The target is a helix-turn-helix type 11 domain-containing protein, with this sequence: MTIKPSKTQTSFLRRLLVAYLIDNDFNTVPKIIDATGMPRRTAQDTIKALHEIEVKIEQSARGEYRITDWGAVNKDWVKNNLRHVCEVLSYLNVEI

The starting binder is an antibody Fv, a pair of heavy-chain and light-chain variable domains: VH: QVQLQESGPGLVKPSETLSLTCTVSGFTPPYALSHWVRQAPGKGLEWLGVITRSGNAKYNTPFTSRLTISVDTSKNQFSLKLSSVTAADTAVYYCARNDRGVIAHWGQGTLVTVSS VL: EIVLTQSPDFQSVTPKEKVTITCRASQSVDDNLHWYQQKPDQSPKLLIKHATELLSGIPSRFSGSGSGTDFTLTINSLEAEDAATYYCQQDTGWPYTFGQGTKLEIK

A model of the two together, with the target as the first chain:
Amino acid sequence: MTIKPSKTQTSFLRRLLVAYLIDNDFNTVPKIIDATGMPRRTAQDTIKALHEIEVKIEQSARGEYRITDWGAVNKDWVKNNLRHVCEVLSYLNVEI
Amino acid sequence: QVQLQESGPGLVKPSETLSLTCTVSGFTPPYALSHWVRQAPGKGLEWLGVITRSGNAKYNTPFTSRLTISVDTSKNQFSLKLSSVTAADTAVYYCARNDRGVIAHWGQGTLVTVSS
Amino acid sequence: EIVLTQSPDFQSVTPKEKVTITCRASQSVDDNLHWYQQKPDQSPKLLIKHATELLSGIPSRFSGSGSGTDFTLTINSLEAEDAATYYCQQDTGWPYTFGQGTKLEIK
């Protein structure tokens, strides 16, 4: 029996994943899609929602994002648990 | 400007392994996703799977036990192996590649016939 | 698995007429719905991405509409070279799926 992850869990893990991808050169929506298979609207909405977990970003004139403040997020945890995060979200396992 | 070309045997015996290679030429971002899609004669398109440049793949559910997709970035190639084939696997096989998040570049397709 | 059901399966059409092809998804795909044209003995060609975005080089007589579960491809004035099979495709979740196709022929 497979238990589906909750929307609360997937929403949070997706934000962690997107923040990590931005910090590792997958810093545009097309790159995020091509890294994970994440749908375009989902990627856009997740970027907009990063502020809700106190992760701050900037967008350049060329549409590239970067992380300016990780807030309370432990990015080493994300790095070390990236496979788990991708598996819970049912995305492709990104390796950096 | 991006070109994809499938290559491999056009005839495969039942129970054997179907093996194809797609060669990618022209400019395309190295991180773009690469796909295999097939089309049985007179039928519709069937997505088989996808692979990243780092070798991580996802397969369509019926193929998870028989299908392997792999990538060789040094040769700009990705490959398909489908084991234990039957006549139902006779199809035109297409390789394809994303452009800005959507499948957009397609090879010409190669017919693979499974026959004794 | 998200099933895409196209309608009609087949249509014989007079040049210059308006053609409408529908695609219905078994669950919401938001705007992650793309349209392909496949002419006989050719590879599929992407026409419209994300339901409504016409690709560069595609004639303006093609348009797409819809979101969620109900999508439409429209050809406003059919030309002879538009005789082809048309497919919708979703990439919202795994596996990616295609509709069964709609074949257009010229009368």
């Amino acid at each position: 029996m497979t238990i589906k992850p909750s929307k609360t869990q997937t929403s949070f893990l997706r934000r962690l994943l997107v923040a990590y991808l931005i910090d590792n050169d997958f810093n545009t929506v097309p790159k995020i899609i091509d890294a994970t298979g994440m749908p375009r609207r989902t990627a856009q909405d997740t970027i907009k929602a990063l502020h809700e977990i106190e992760v701050k970003i900037e967008q350049s004139a060329r549409g590239e994002y970067r992380i300016t403040d990780w807030g309370a997020v432990n990015k080493d945890w994300v790095k070390n648990n990236l496979r788990h995060v991708c598996e819970v979200l049912s995305y492709l396992n990104v390796e950096i | 400007q991006v070109q994809l070309q499938e290559s491999g045997p056009g005839l495969v015996k039942p129970s054997e392994t179907l093996s194809l290679t797609c060669t990618v030429s022209g400019f395309t971002p190295p991180y773009a996703l690469s796909h295999w899609v097939r089309q049985a004669p007179g039928k519709g398109l069937e997505w088989l799977g996808v692979i990243t440049r780092s070798g991580n793949a996802k397969y369509n559910t019926p193929f998870t036990s028989r299908l392997t997709i792999s990538v060789d970035t040094s040769k700009n190639q990705f490959s398909l192996k489908l084991s234990s084939v039957t006549a139902a696997d006779t199809a035109v096989y297409y390789c394809a590649r994303n452009d800005r998040g959507v499948i957009a570049h397609w090879g010409q397709g190669t017919l693979v016939t499974v026959s004794s | 698995e998200i099933v895409l059901t196209q309608s009609p399966d087949f249509q014989s059409v007079t040049p210059k007429e308006k053609v409408t092809i529908t695609c219905r998804a078994s669950q919401s795909v938001d705007d992650n719905l793309h349209w392909y044209q496949q002419k006989p003995d050719q590879s599929p060609k992407l026409l419209i991405k994300h339901a409504t975005e016409l690709l560069s080089g595609i004639p303006s007589r093609f348009s797409g509409s819809g979101s969620g579960t109900d999508f439409t491809l429209t050809i406003n004035s059919l030309e002879a070279e538009d005789a082809a099979t048309y497919y919708c495709q979703q990439d919202t979740g795994w596996p990616y799926t295609f509709g069964q196709g709609t074949k257009l022929e010229i009368k």

Residues are numbered sequentially along each chain, without an antibody numbering scheme. Every structure here, and every verdict on whether binding rises, falls or holds, is computed rather than measured.

The site spans helices and loops. On one stretch of the target, Phe26, Lys31 and Asp34 lie against heavy-chain Tyr31, Pro30 meets heavy-chain Arg100, and Asp34 hydrogen-bonds to heavy-chain Asn98. Target Arg40 and Arg41 form a positive patch: light-chain Asp31 makes salt bridges with both, while light-chain Glu53 pairs with Arg40 and light-chain His50 rests against it.

In a loop near the target's C-terminus, Leu92 is surrounded by heavy-chain Leu33, Thr52 and Lys58 and light-chain Trp94. Its neighbour, target Asn93, meets heavy-chain Asn56. Each variant below is built on the best design so far, called the parent sequence, and compared with it.

Heavy-chain p.Asn56Arg, in CDR-H2, produces far looser predicted binding than the parent sequence. The asparagine lies against target Asn93 and hydrogen-bonds to its backbone. Arginine is much longer and positively charged, so it may fit poorly where a short polar group reaches the backbone. The variant has no reliable pose, which leaves its contacts unknown.

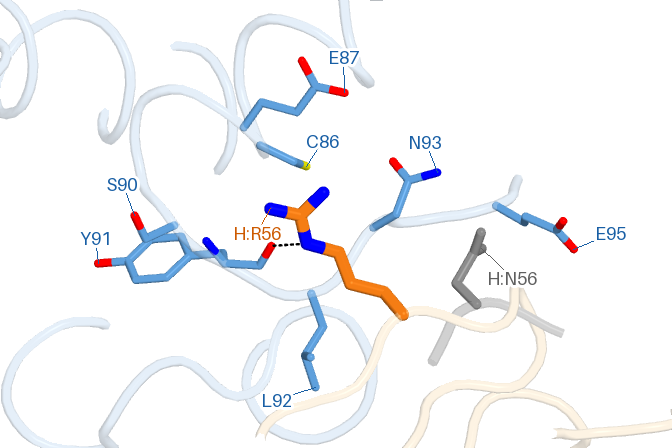
Heavy-chain p.Asn56Arg near target Leu92, Asn93 and Glu95, with the old side chain in gray, the new one in orange and target residues in blue. Here and below, any dashes link polar atoms that lie close in one sampled model; a bond that most other predictions lack is treated as absent in the text.

The heavy-chain p.Asn56Val variant is predicted to bind less strongly. Valine is compact, but its branched hydrocarbon side chain cannot hydrogen-bond to the backbone of target Asn93. Losing that bond is a plausible cause, although the modelled complex is too uncertain to confirm it.

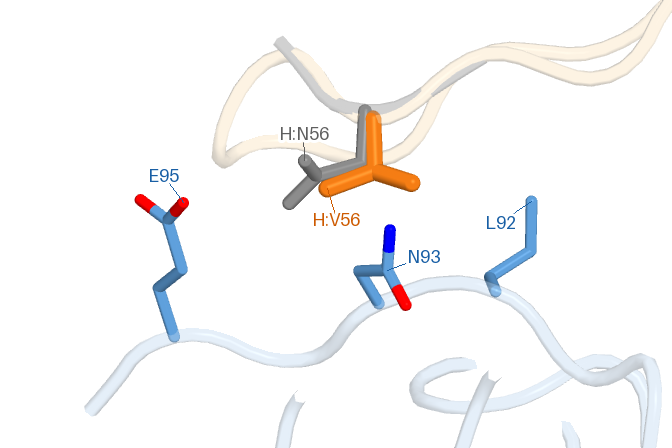
Heavy-chain p.Asn56Val laid onto the parent's pose, beside target Leu92, Asn93 and Glu95.

With light-chain p.Asp31Tyr, in CDR-L1, predicted target engagement is greatly reduced. Aspartate offers a negative charge to target Arg40 and Arg41, whereas tyrosine brings a bulky, neutral ring. No trustworthy pose emerges, but tyrosine cannot supply those salt bridges in any orientation.

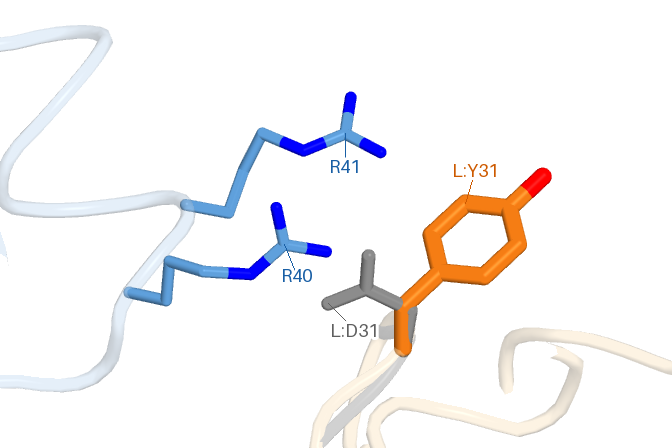
Light-chain p.Asp31Tyr placed on the parent's pose, with target Arg40 and Arg41.

Heavy-chain p.Thr52Ser, in CDR-H2, gives tighter predicted binding and becomes the parent sequence. Threonine sits against target Leu92, while serine only grazes target Asn93, so the contacts alone do not explain the gain. Serine keeps the hydroxyl and drops a methyl group, which may let the neighbouring residues settle more comfortably around the target loop.

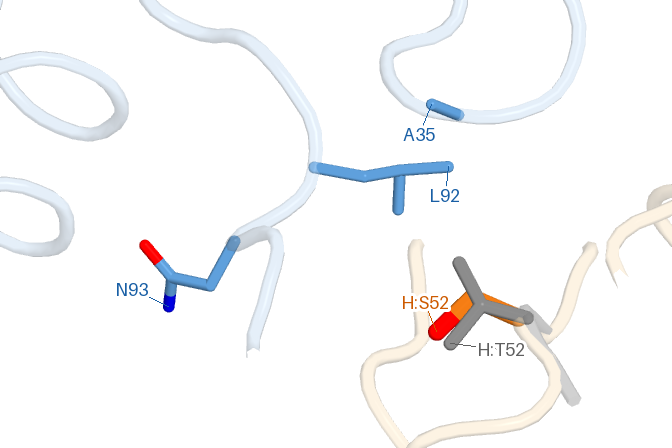
Heavy-chain p.Thr52Ser with target Ala35, Leu92 and Asn93.

The heavy-chain p.Leu33Arg variant is expected to bind much less strongly. This CDR-H1 leucine touches both target Asp34 and Leu92, linking two parts of the site. Arginine might look like a partner for the aspartate, but the complex cannot be placed with confidence. A long, charged side chain is probably a poor substitute for compact hydrophobic contact with Leu92.

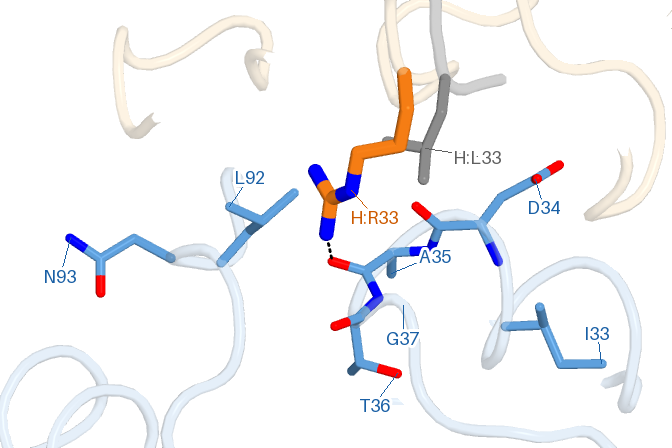
Heavy-chain p.Leu33Arg among target Asp34, Gly37 and Leu92.

For heavy-chain p.Ser54Asp, in CDR-H2, computed engagement is comparable to that of the parent sequence. Both side chains lie against target Glu95, with no evident net penalty for bringing two acids together. Elsewhere, light-chain Asn32 gains a hydrogen bond to the backbone of target Arg40, but there is no overall advantage and the serine stays.

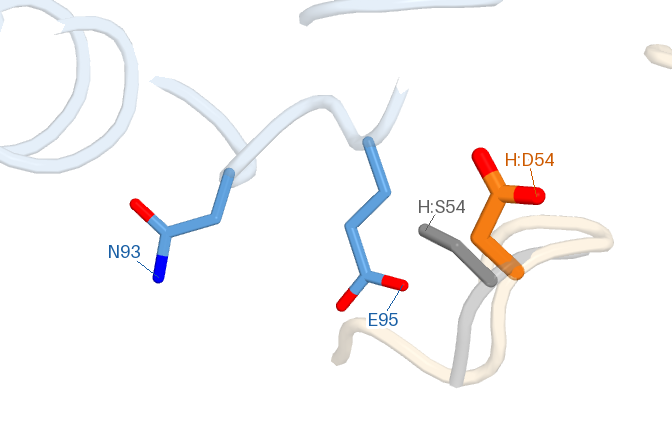
Heavy-chain p.Ser54Asp beside target Asn93 and Glu95.

Heavy-chain p.Asn56Arg, now in a parent sequence carrying heavy-chain Ser52, produces looser predicted binding. Arginine gives up the backbone hydrogen bond to target Asn93, leans on Leu92 and comes close to target Arg83, where like charges probably repel.

The effects spread. Heavy-chain Ser52 meets target Leu92, heavy-chain Arg53 hydrogen-bonds to the backbone of target Glu95, and light-chain Asp30 touches target Arg41. These gains apparently fall short, as light-chain Asp31 also loses its salt bridge to Arg41 and light-chain Trp94 its bond to the backbone of target Ser90.

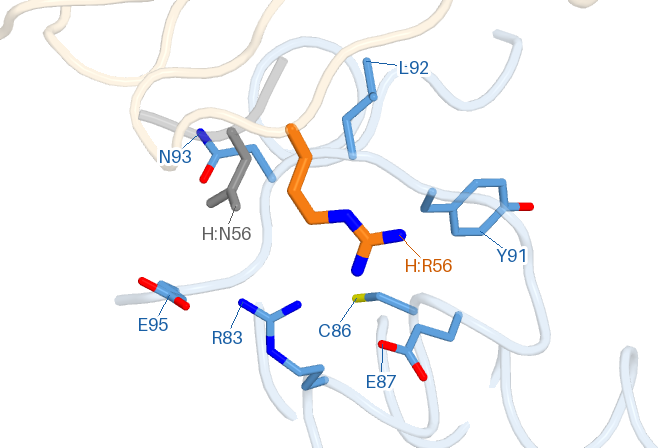
Heavy-chain p.Asn56Arg with target Arg83, Leu92 and Asn93.

The light-chain p.His50Glu variant, in CDR-L2, is predicted to bind far less strongly. Histidine rests against target Arg40, so an acid seems a natural replacement, yet no dependable pose results. Light-chain Asp31 and Glu53 already pair with that arginine, and another carboxylate may crowd negative charges together while removing a useful ring.

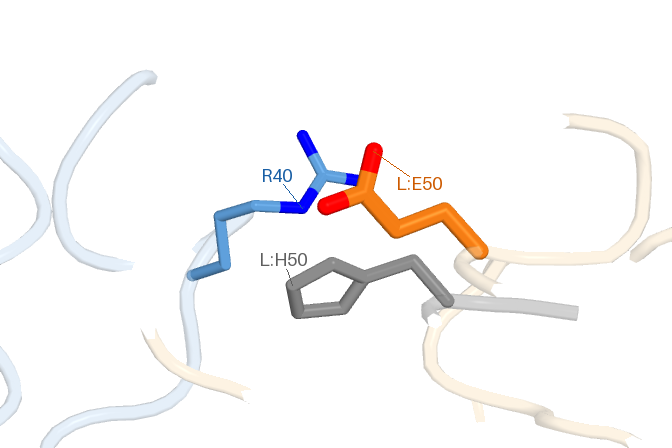
Light-chain p.His50Glu next to target Arg40.

The modelled effect of heavy-chain p.Leu33Phe is a large drop in engagement. Phenylalanine is still hydrophobic, but its rigid ring may not fit the space leucine occupies against target Asp34 and Leu92. Its placement is uncertain, though together with the arginine result it suggests that size and shape matter here.

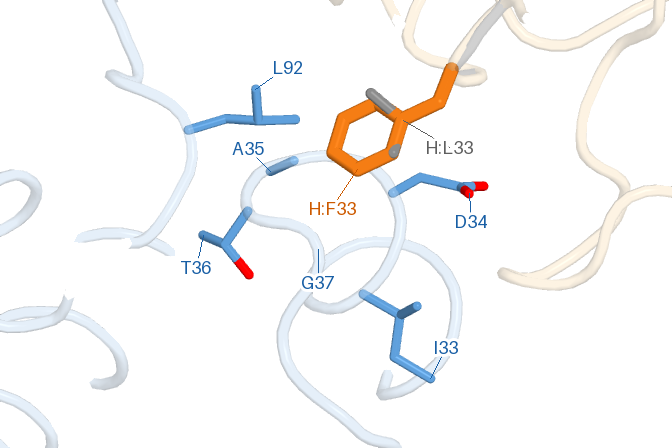
Heavy-chain p.Leu33Phe overlaid on the parent's pose, near target Asp34, Gly37 and Leu92.

Light-chain p.Asp31Gly leads to much looser predicted binding. Glycine removes the side chain that pairs with target Arg40 and Arg41, and leaves no well-defined complex. Since shrinking this residue fares as badly as enlarging it, the missing charge is the likely common cause.

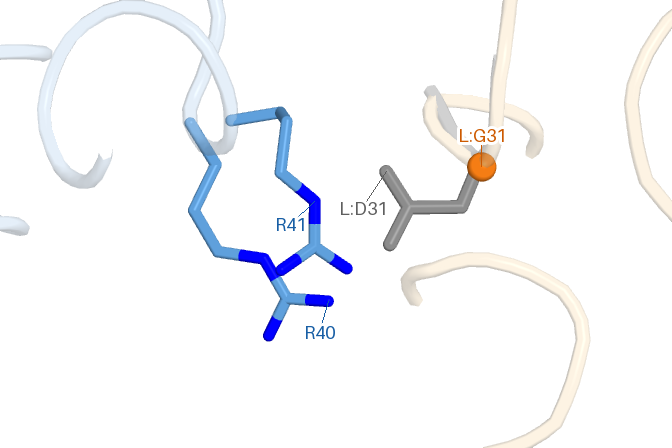
Light-chain p.Asp31Gly laid onto the parent's pose, with target Arg40 and Arg41.

The heavy-chain p.Tyr31Asp variant, in CDR-H1, is expected to bind about as strongly as the parent sequence. Tyrosine lies across target Phe26, Lys31 and Asp34, while aspartate only brushes Phe26 and Asp34. The ring's contacts seem to contribute less than their extent suggests. With nothing gained, tyrosine is retained.

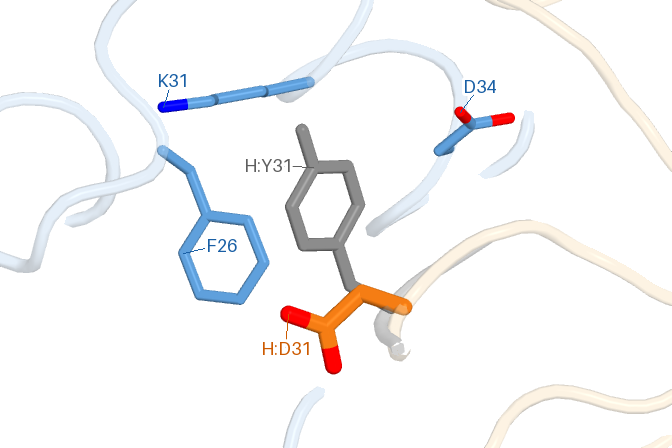
Heavy-chain p.Tyr31Asp with target Phe26, Lys31 and Asp34.

With heavy-chain p.Lys58Tyr, in CDR-H2, predicted engagement falls sharply. Lysine contacts target Leu92, presumably through the flexible hydrocarbon stretch beneath its charged tip. A stiff aromatic ring may be unable to follow the same path, but there is no reliable pose to check.

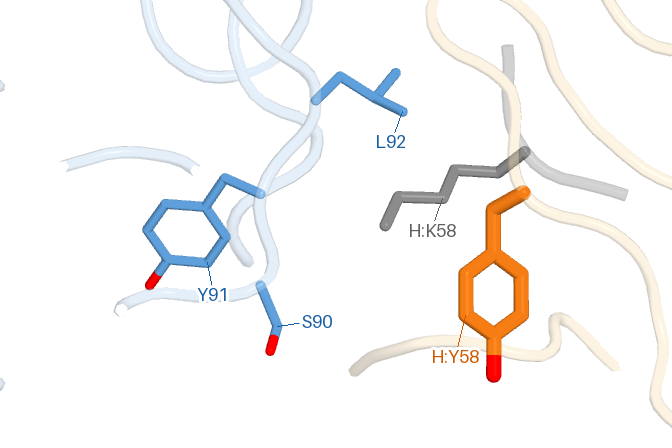
Heavy-chain p.Lys58Tyr beside target Ser90, Tyr91 and Leu92.

Light-chain p.Asp31Thr produces far looser computed binding. Threonine is polar and close to aspartate in size, but cannot form salt bridges with target Arg40 and Arg41, and the complex is again unresolved. Large, tiny and similarly sized neutral replacements all point to a need for negative charge.

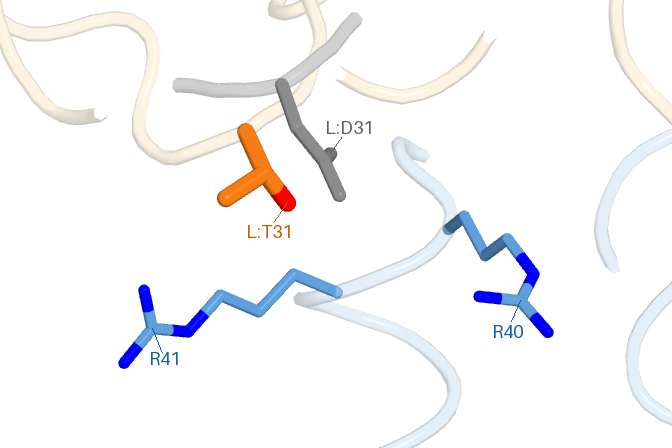
Light-chain p.Asp31Thr near target Arg40 and Arg41.

The light-chain p.His50Gln variant is predicted to bind less strongly. Glutamine keeps the contact with target Arg40 and adds a hydrogen bond to it, but the antibody shifts. The backbone of heavy-chain Gly101 now bonds to Arg40, while target Arg41 gains a bond to the backbone of light-chain Ser28 and a salt bridge with light-chain Asp30.

In exchange, heavy-chain Tyr31, Leu33 and Asn56 lose their packing against target Lys31, Leu92 and Asn93, respectively. Extra polar contacts at the arginines apparently do not repay the loss on the heavy-chain side.

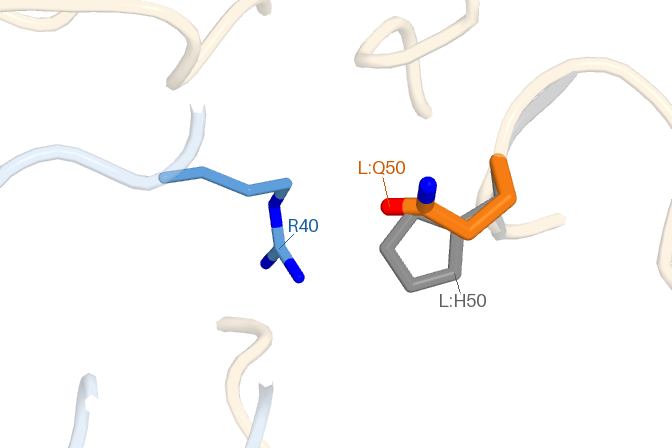
Light-chain p.His50Gln beside target Arg40, with the parent laid onto the new pose.

Heavy-chain p.Pro29Tyr, in CDR-H1, improves predicted engagement and is carried into the parent sequence. Proline makes no consistent contact with the target, whereas tyrosine reaches target Lys31, whose long aliphatic stem suits an aromatic face. Heavy-chain Tyr31 lets go of target Lys31 and Asp34, a seemingly affordable loss given its earlier tolerance of aspartate.

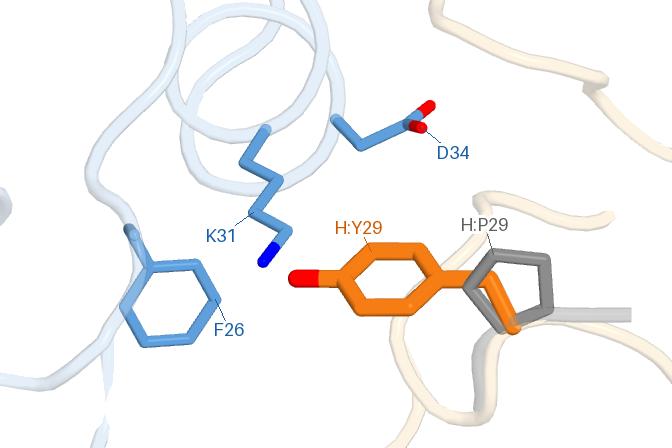
Heavy-chain p.Pro29Tyr with target Phe26, Lys31 and Asp34.

Heavy-chain p.Tyr29Gly, compared with this new parent sequence, gives much looser predicted binding. The contact with target Lys31 disappears, and glycine finds no lasting replacement. This supports a role for the ring itself, beyond simply removing proline, although glycine may also make the loop too flexible.

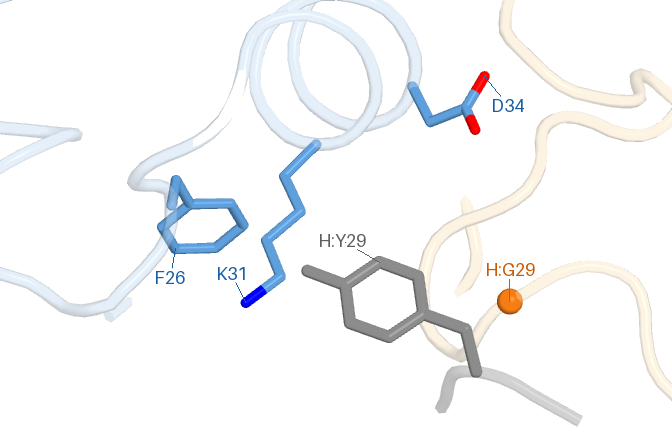
Heavy-chain p.Tyr29Gly near target Phe26, Lys31 and Asp34.

The heavy-chain p.Asn56Ser variant is expected to bind more strongly, and takes over as the parent sequence. Serine preserves both the contact with target Asn93 and the hydrogen bond to its backbone, and also touches Leu92. Heavy-chain Ser54 gains its own bond to that backbone. A smaller polar residue probably lets CDR-H2 sit snugly against the target loop in a way that valine and arginine do not.

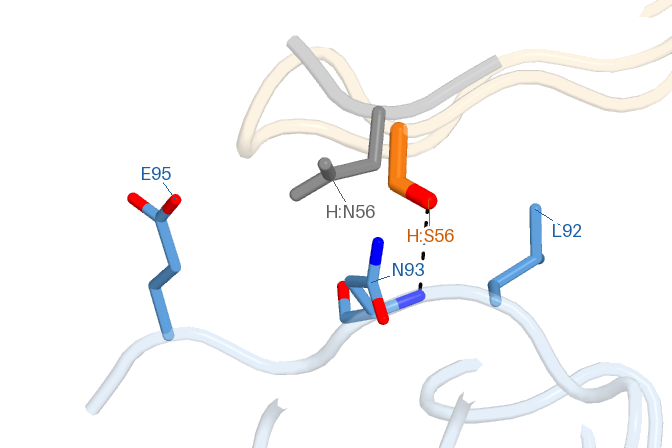
Heavy-chain p.Asn56Ser with target Leu92, Asn93 and Glu95.

For heavy-chain p.Lys58Thr, modelled engagement is greatly reduced. Short, branched threonine may fail to reach target Leu92 as lysine does, though its pose is uncertain. Both threonine and tyrosine also remove a positive charge, so the roles of reach, flexibility and charge cannot be separated. Lysine stays.

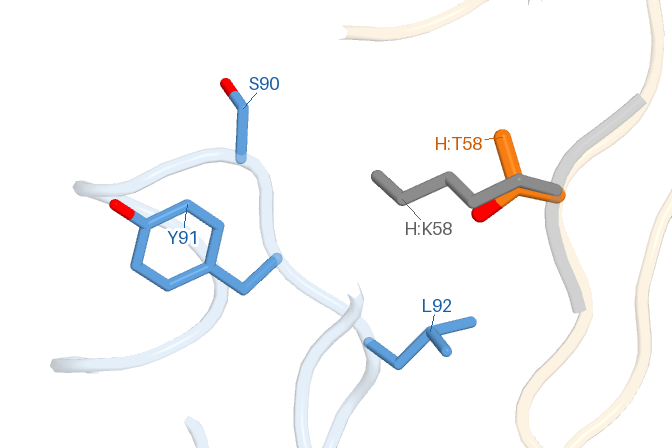
Heavy-chain p.Lys58Thr placed on the parent's pose, beside target Ser90, Tyr91 and Leu92.

The best design of the series combines heavy-chain p.Pro29Tyr, p.Thr52Ser and p.Asn56Ser with an unchanged light chain. Its interface is modelled with confidence, and its predicted binding is far better than that of the starting antibody.

Its sequence is: VH: QVQLQESGPGLVKPSETLSLTCTVSGFTYPYALSHWVRQAPGKGLEWLGVISRSGSAKYNTPFTSRLTISVDTSKNQFSLKLSSVTAADTAVYYCARNDRGVIAHWGQGTLVTVSS VL: EIVLTQSPDFQSVTPKEKVTITCRASQSVDDNLHWYQQKPDQSPKLLIKHATELLSGIPSRFSGSGSGTDFTLTINSLEAEDAATYYCQQDTGWPYTFGQGTKLEIK

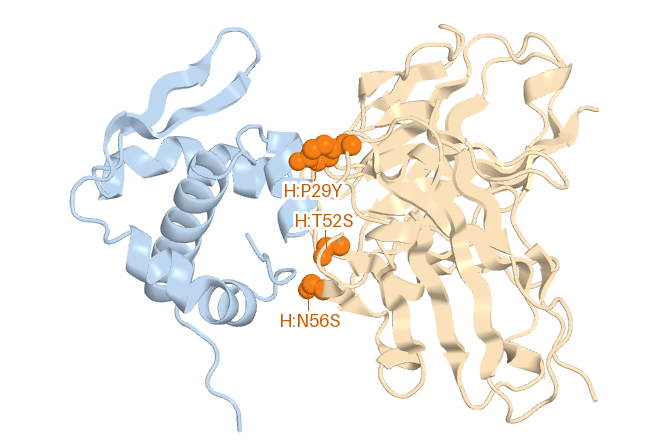
The whole final complex, with the target in pale blue, the binder in pale orange and the side chains that differ from the start as orange spheres.

At the target's positive patch, the predictions favor an acid at light-chain position 31, where every neutral substitute tried is very costly. In the final model, light-chain Asp31 and Glu53 both pair with target Arg40. Light-chain position 50 does best with its histidine ring, so glutamate and glutamine are to be avoided there, however suitable they look beside an arginine.

Around target Leu92 and Asn93, the predictions favor a close fit: leucine at heavy-chain position 33 over anything larger that was tried, a long, flexible lysine at 58 over tyrosine or threonine, and small, polar serines at 52 and 56. Position 56 should keep its hydrogen bond to the target backbone and avoid bringing positive charge near target Arg83. Light-chain Trp94 against target Leu92 and heavy-chain Asn98 bonded to target Asp34 appear in both the starting and final models, though neither is tested by mutation.

At target Lys31, the favored partner is an aromatic tyrosine at heavy-chain position 29, while heavy-chain positions 31 and 54 each tolerate aspartate without benefit. Overall, the predictions favor a binder that keeps its salt bridges to Arg40, packs around Leu92 without added bulk, offers small polar groups to Asn93 and lays a ring against Lys31.